# Nanobody variants against an Rv3235 family protein

A tyrosine on a strand of the Rv3235 family protein from Dermatophilus congolensis marked the site studied here, offering its aromatic ring to CDR1 and CDR2 of the starting nanobody. All structures, and all effects of changes on binding, were computed rather than measured.

Target sequence: TTATRPTEPEILPPAENYVGRLAVTLFEVLRGRRPLSTLARFVSPKIHGSLDRRRHRAGSTMKIKPVRLRTVVGSTPKNGTYDAAVILEEEGIIHTMALRITQNRGRWIVTELYLD

Starting nanobody: QLQLVESGGGLVQPGGSLRLSCEASGSTLSGYLMAWYRQAPGKQRELVAWIFPDGSTVYADSVKGRFTISRDNAKNTVYLQMNSLRPEDTAIYYCAAFGGGDDIGNSHWGKGTPVTVSS

Computed backbone of the complex, before any changes:
Amino acid sequence: TTATRPTEPEILPPAENYVGRLAVTLFEVLRGRRPLSTLARFVSPKIHGSLDRRRHRAGSTMKIKPVRLRTVVGSTPKNGTYDAAVILEEEGIIHTMALRITQNRGRWIVTELYLD
Amino acid sequence: QLQLVESGGGLVQPGGSLRLSCEASGSTLSGYLMAWYRQAPGKQRELVAWIFPDGSTVYADSVKGRFTISRDNAKNTVYLQMNSLRPEDTAIYYCAAFGGGDDIGNSHWGKGTPVTVSS
């Protein structure tokens, strides 16, 4: 018998451990500090379009302005879906982001996004 | 423009219950994520509960099992049922609405309703 190495994880990381890093990336994209292309595989087409329309554009890249993950609170409303409230801090200012991530073809995909 | 007005706050003894209401006007709530936050004197505003447009909920650990958020889109209103209240729940409670899709980054906040839990 031969063991087949899995192609990209057969087991998704726990949503609660993943969603925080995803939220930081989303926030940086919205602020114009990270290219939208870095999210192409992690967001639905609808969310990709929304990010493209709402994000800050060229010249908005801020150097050395870290965004810190403070808290993730979430729940699983149904199998394959995780709803999260993510608390972020940027220079002492608290921002909140709500995400819904849905399992699709072996990965977590952002399908809803809200920001204060 | 969406406007939010909270009501239902007051003084209550530990172990008691209150129901907060947040009535919206100027626009429908149906597409918004609705939330309750609270802020105690000298502390930062903190999340209490969120409710997604489809009714799914998220709660802060400190209130799970005691508080229930709900929405009635026909009445354009969001509620927070608070049971088994503790002195630590004393705060000004704020209703908030967050837009999704093309309204990402649009947020609306009420002026708050005070809740005091004291003997």

Numbering runs sequentially along each chain, without an antibody scheme. Residues belong to the nanobody unless labelled as the target's. Each variant was compared with its parent sequence, the best design up to that point.

## 1. G101N

G101 in CDR3 grazed target S50, R54 and L113. Predicted affinity fell with asparagine. N101 lay against target K46 and formed a backbone hydrogen bond to target S50, but D102 lost its backbone bond to target R54. The loop may have needed glycine's flexibility.

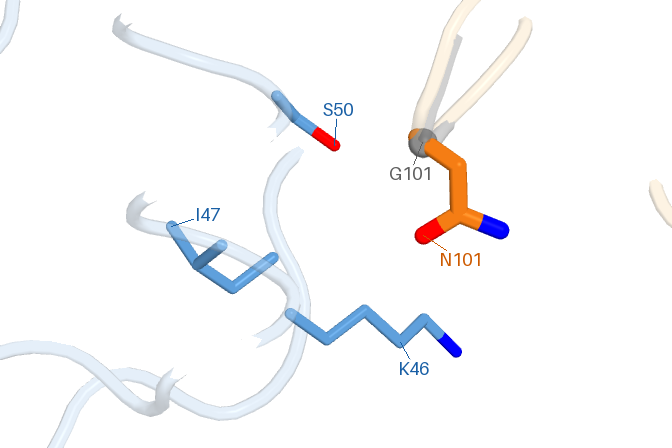
G101N, with the old residue gray, the new one orange, and target K46, I47 and S50 blue. The close-ups each come from a single predicted structure, whose polar contacts are dashed; some don't hold up in repeat predictions, and the text doesn't count them.

## 2. S56W

S56 in CDR2 hydrogen-bonded to target R100. Tryptophan brought a large predicted loss. The complex could not be modelled reliably, perhaps because the indole was too bulky for this polar spot.

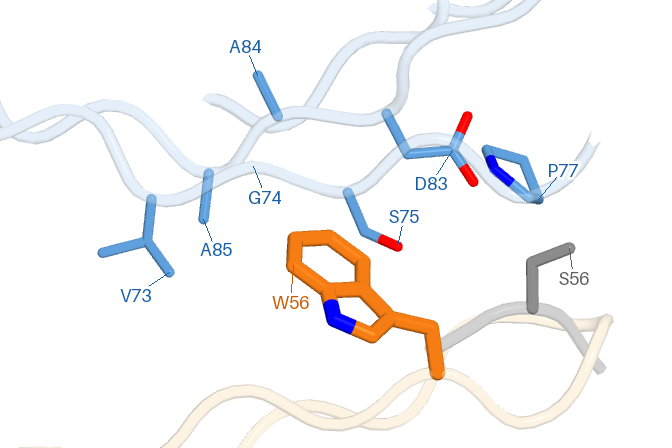
S56W with target V73, S75, P77 and D83.

## 3. N106E

N106 in CDR3 made only marginal contact with target R54 and L115. Glutamate was predicted to destabilize the complex. E106 still brushed target L115, and the contacts offered no clear explanation.

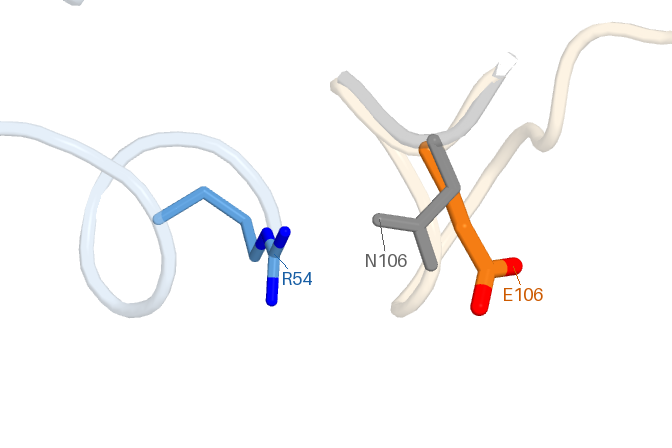
N106E with target R54.

## 4. G31T/S107D

G31 in CDR1 skimmed target Y114, while S107 in CDR3 rested on target D116. Together the changes lowered predicted affinity. Both contacts persisted; placing one carboxylate beside another may have been costly, although neither change was isolated.

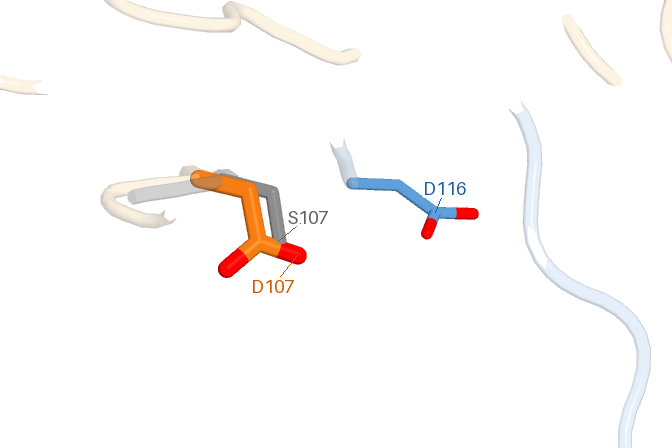
S107D with target D116.

## 5. F98I

F98 in CDR3 lay against target D116. Predicted affinity rose with isoleucine, and this variant became the parent sequence. I98 contacted target Y114, L115 and D116. Elsewhere, L33 reached target A98, W50 reached target A84, and S56 hydrogen-bonded to target D83. The smaller, branched side chain probably let the nanobody settle closer to the strands.

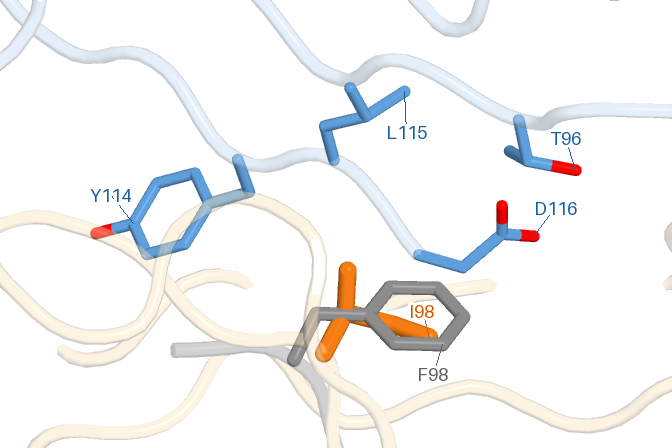
F98I with target T96, Y114, L115 and D116.

## 6. S107M

S107 still rested on target D116. With methionine, predicted affinity fell sharply. M107 kept that contact, but I98 lost its own with the same aspartate, W50 left target A84, and S56 no longer bonded to target D83. The longer side chain seemingly disturbed the closer fit.

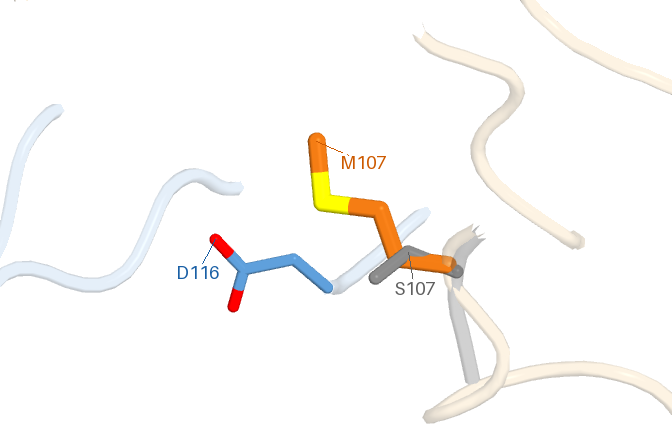
S107M with target D116.

## 7. V58A/S107G

V58 in CDR2 covered target V73, G74 and D83, and S107 adjoined target D116. Shrinking both left predicted affinity about level, so the parent sequence stayed.

Both new residues made only faint contact. W50 shifted from target T96 and A98 to target V73, N106 gained a backbone hydrogen bond with target L115, and T57 lost its bond to target S75. These effects may have cancelled.

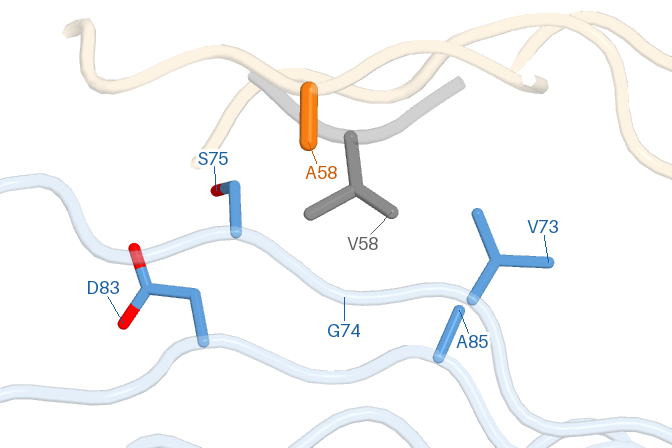
V58A with target V73, G74, S75 and D83.

## 8. Y32R/S107L

Y32 in CDR1 had no lasting contact with the target, whereas S107 touched target D116. The pair was predicted to destabilize the complex strongly. R32 found no partner and L107 stayed on the aspartate, but L33, W50 and S56 lost the contacts acquired with F98I. The resemblance to S107M suggested crowding at 107, though arginine could have contributed.

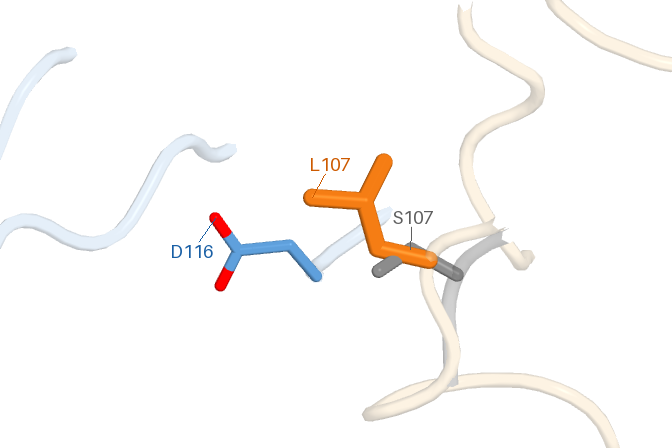
S107L with target D116.

## 9. D54S/T57A

In CDR2, D54 formed a salt bridge with target R100, and T57 a backbone hydrogen bond to target S75. The variant gave a predicted gain, and both changes were carried forward.

S54 hydrogen-bonded to target R100, A57 preserved the backbone bond, and W50 left target A84. Removing a negative charge from a loop facing target D83 might have helped, but neither change could be credited separately.

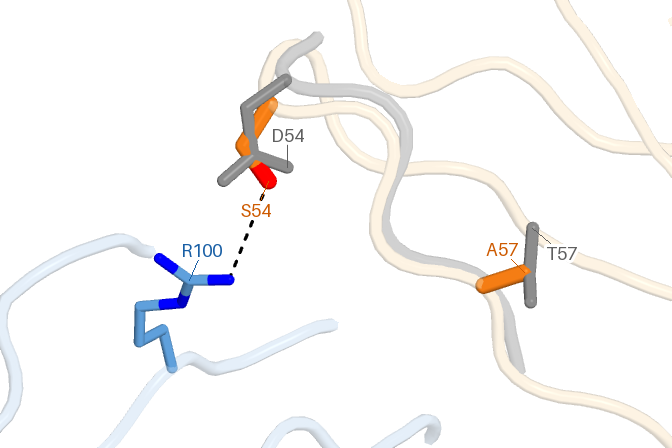
D54S/T57A with target R100.

## 10. Y32R

Y32, which lacked a steady target partner, was now changed alone. The result was a predicted loss. R32 did not engage the target either, while S107 exchanged packing for a hydrogen bond with target D116. The contacts did not explain the loss; tyrosine may have supported the nanobody's own loops.

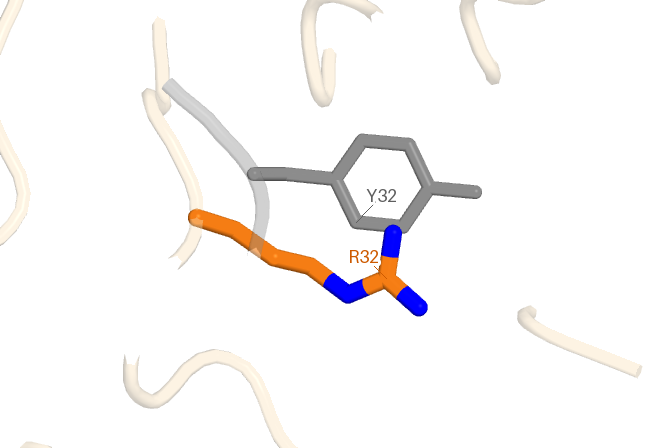
Y32R, with no target residue near enough to draw.

## 11. P53R/S107G

P53 in CDR2 leaned on target Y114, and S107 on target D116. Predicted affinity fell. The new arginine sat near the positively charged target K46, and G107 scarcely reached the aspartate. Repulsion and lost proline packing were plausible causes, although P53R was not tested alone.

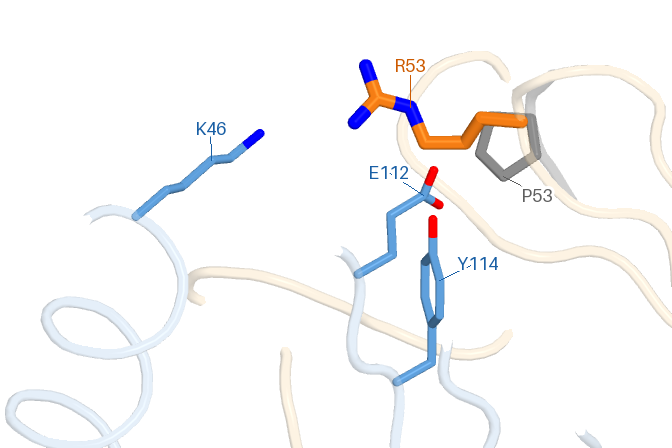
P53R with target K46, E112 and Y114.

## 12. V58T/G100D

V58 contacted target V73, G74 and D83, while G100 in CDR3 grazed target L113 and Y114. A large predicted loss followed.

T58 packed only against target V73. D100 formed a salt bridge with target K46 and met target Y114, and framework Y37 gained a hydrogen bond to target D116. However, G99 lost its backbone pairing with target L115, and L33 left target A98. Displacement of CDR3 may have outweighed the new contacts, with each change's share unresolved.

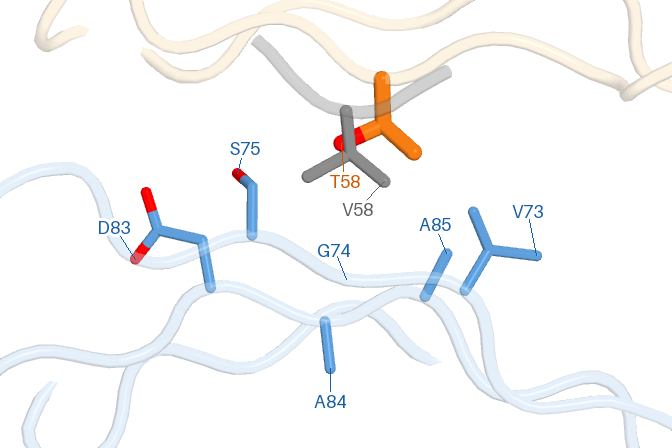
V58T with target V73, G74 and D83.

## 13. S54G

S54 hydrogen-bonded to target R100. Glycine left predicted affinity essentially unchanged and was not adopted. G54 made no persistent target contact, suggesting that the serine's bond contributed little.

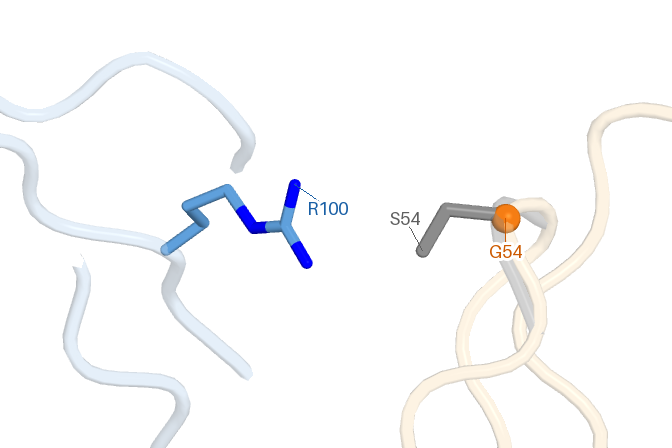
S54G with target R100.

## 14. F52N/G99Q

F52 in CDR2 nestled against target D83, L99 and Y114, and G99 in CDR3 paired with the backbone of target L115. Predicted affinity fell steeply.

Both replacements touched the target only lightly. L33 left target A98, S54 lost its bond to target R100, and Y37 switched from target T96 to target D116. Loss of the aromatic packing, the backbone pairing or both probably loosened the interface.

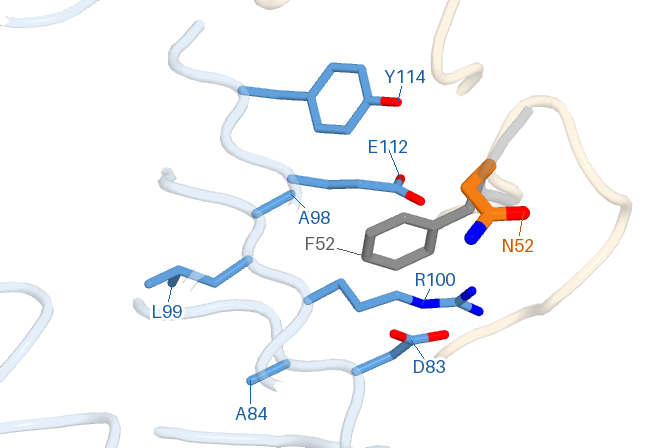
F52N with target D83, L99, R100, E112 and Y114.

## 15. F52W

F52, seated against target D83, L99 and Y114, was enlarged to tryptophan. This was predicted to destabilize the complex. W52 contacted target D83, A84 and A98 but no longer target L99 or Y114, suggesting that ring size and shape mattered beyond aromaticity.

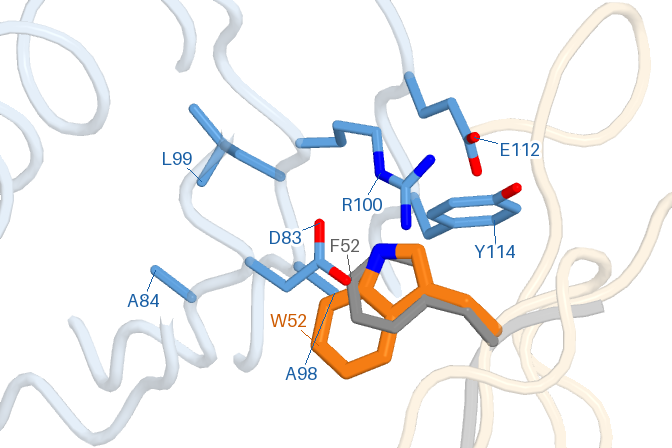
F52W with target D83, A84, A98, L99 and Y114.

## 16. V58G

V58 lay across target V73, G74 and D83. Removing its side chain was predicted to stabilize the complex, and the variant became the parent sequence.

G58 had no steady target contact. W50 moved onto target V73 and away from target T96, M97 and A98, while I98 picked up target T96. Glycine probably made room for the tryptophan. V58A had accompanied a similar shift without a predicted gain, but it retained a methyl group and came with S107G.

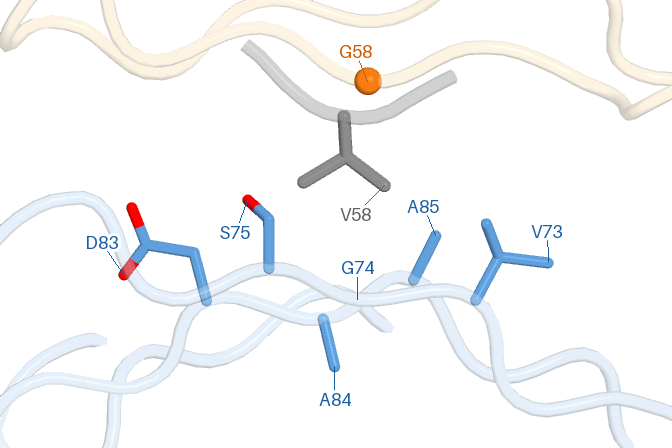
V58G with target V73, G74, D83 and A85.

## 17. S56R/N106F

S56 hydrogen-bonded to target D83, and N106 by now paired with the backbone of target L115. The changes produced a predicted loss. R56 formed a salt bridge with target D83 but approached target R100, which lost its bond to S54. F106 packed against target R54 in place of the backbone pairing. Either charge repulsion or the lost pairing could have been responsible.

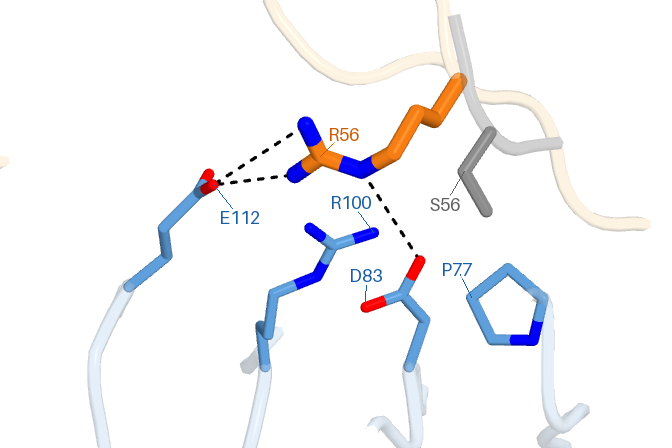
S56R with target P77, D83, R100 and E112.

## 18. F52K/N106D

F52 contacted target D83, A98, L99 and Y114, while N106 bonded to the backbone of target L115. Predicted affinity fell far below that of the parent sequence. No dependable binding arrangement emerged. Burying a charge in place of the phenyl ring was a plausible cause, though N106D may have added to it.

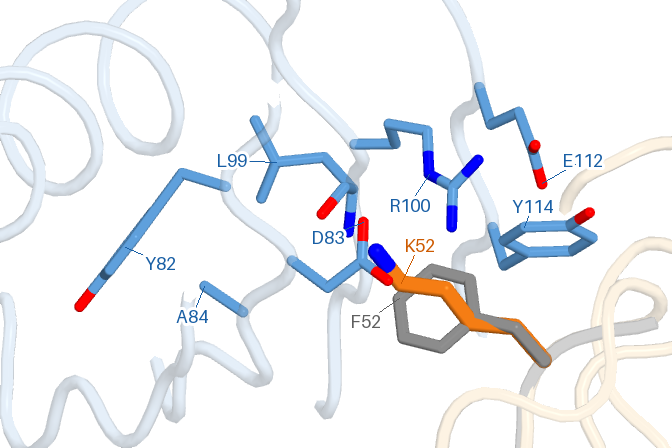
F52K laid onto the earlier design's pose, with target D83, L99, R100 and Y114.

## The final design and what the predictions favored

The best design carried D54S/T57A/V58G/F98I. It showed a large predicted gain over the starting nanobody, with a confidently modelled interface.

Final sequence: QLQLVESGGGLVQPGGSLRLSCEASGSTLSGYLMAWYRQAPGKQRELVAWIFPSGSAGYADSVKGRFTISRDNAKNTVYLQMNSLRPEDTAIYYCAAIGGGDDIGNSHWGKGTPVTVSS

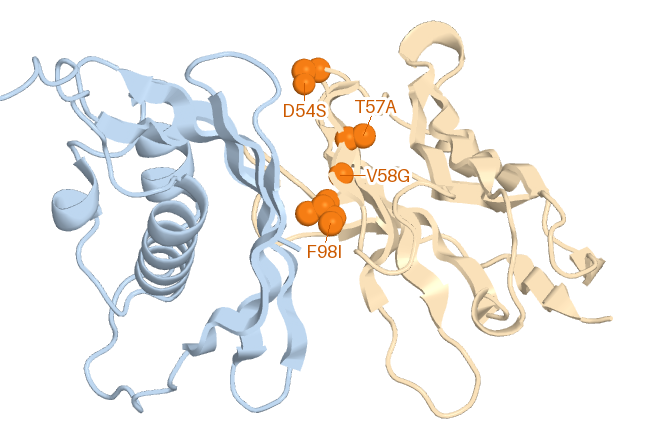
The whole final complex, with the target pale blue, the nanobody pale orange and side chains that differ from the start as orange spheres.

The predictions favored closely fitted hydrophobic side chains over the target's strands. L33, F52, P53 and I98 surrounded target Y114, with phenylalanine preferred to tryptophan at 52 and isoleucine to phenylalanine at 98. W50 covered target V73 and A85, apparently helped by glycine at 58, and I104 met target L30, R54 and L113.

Polar contacts completed the modelled interface. G99, G105 and N106 paired with the backbone of target L115, D102 formed a salt bridge with target R53, and Y37 hydrogen-bonded to target T96. Near target D83 and R100, the predictions favored small, neutral residues: serine at 56, and serine or glycine at 54.

The predictions argued against bulk at 56 or 107, asparagine at 101, glutamate at 106 and arginine at 32. Combined changes also suggested avoiding positive charge near target K46 or R100, and new salt bridges that came with a loss of CDR3 backbone pairing.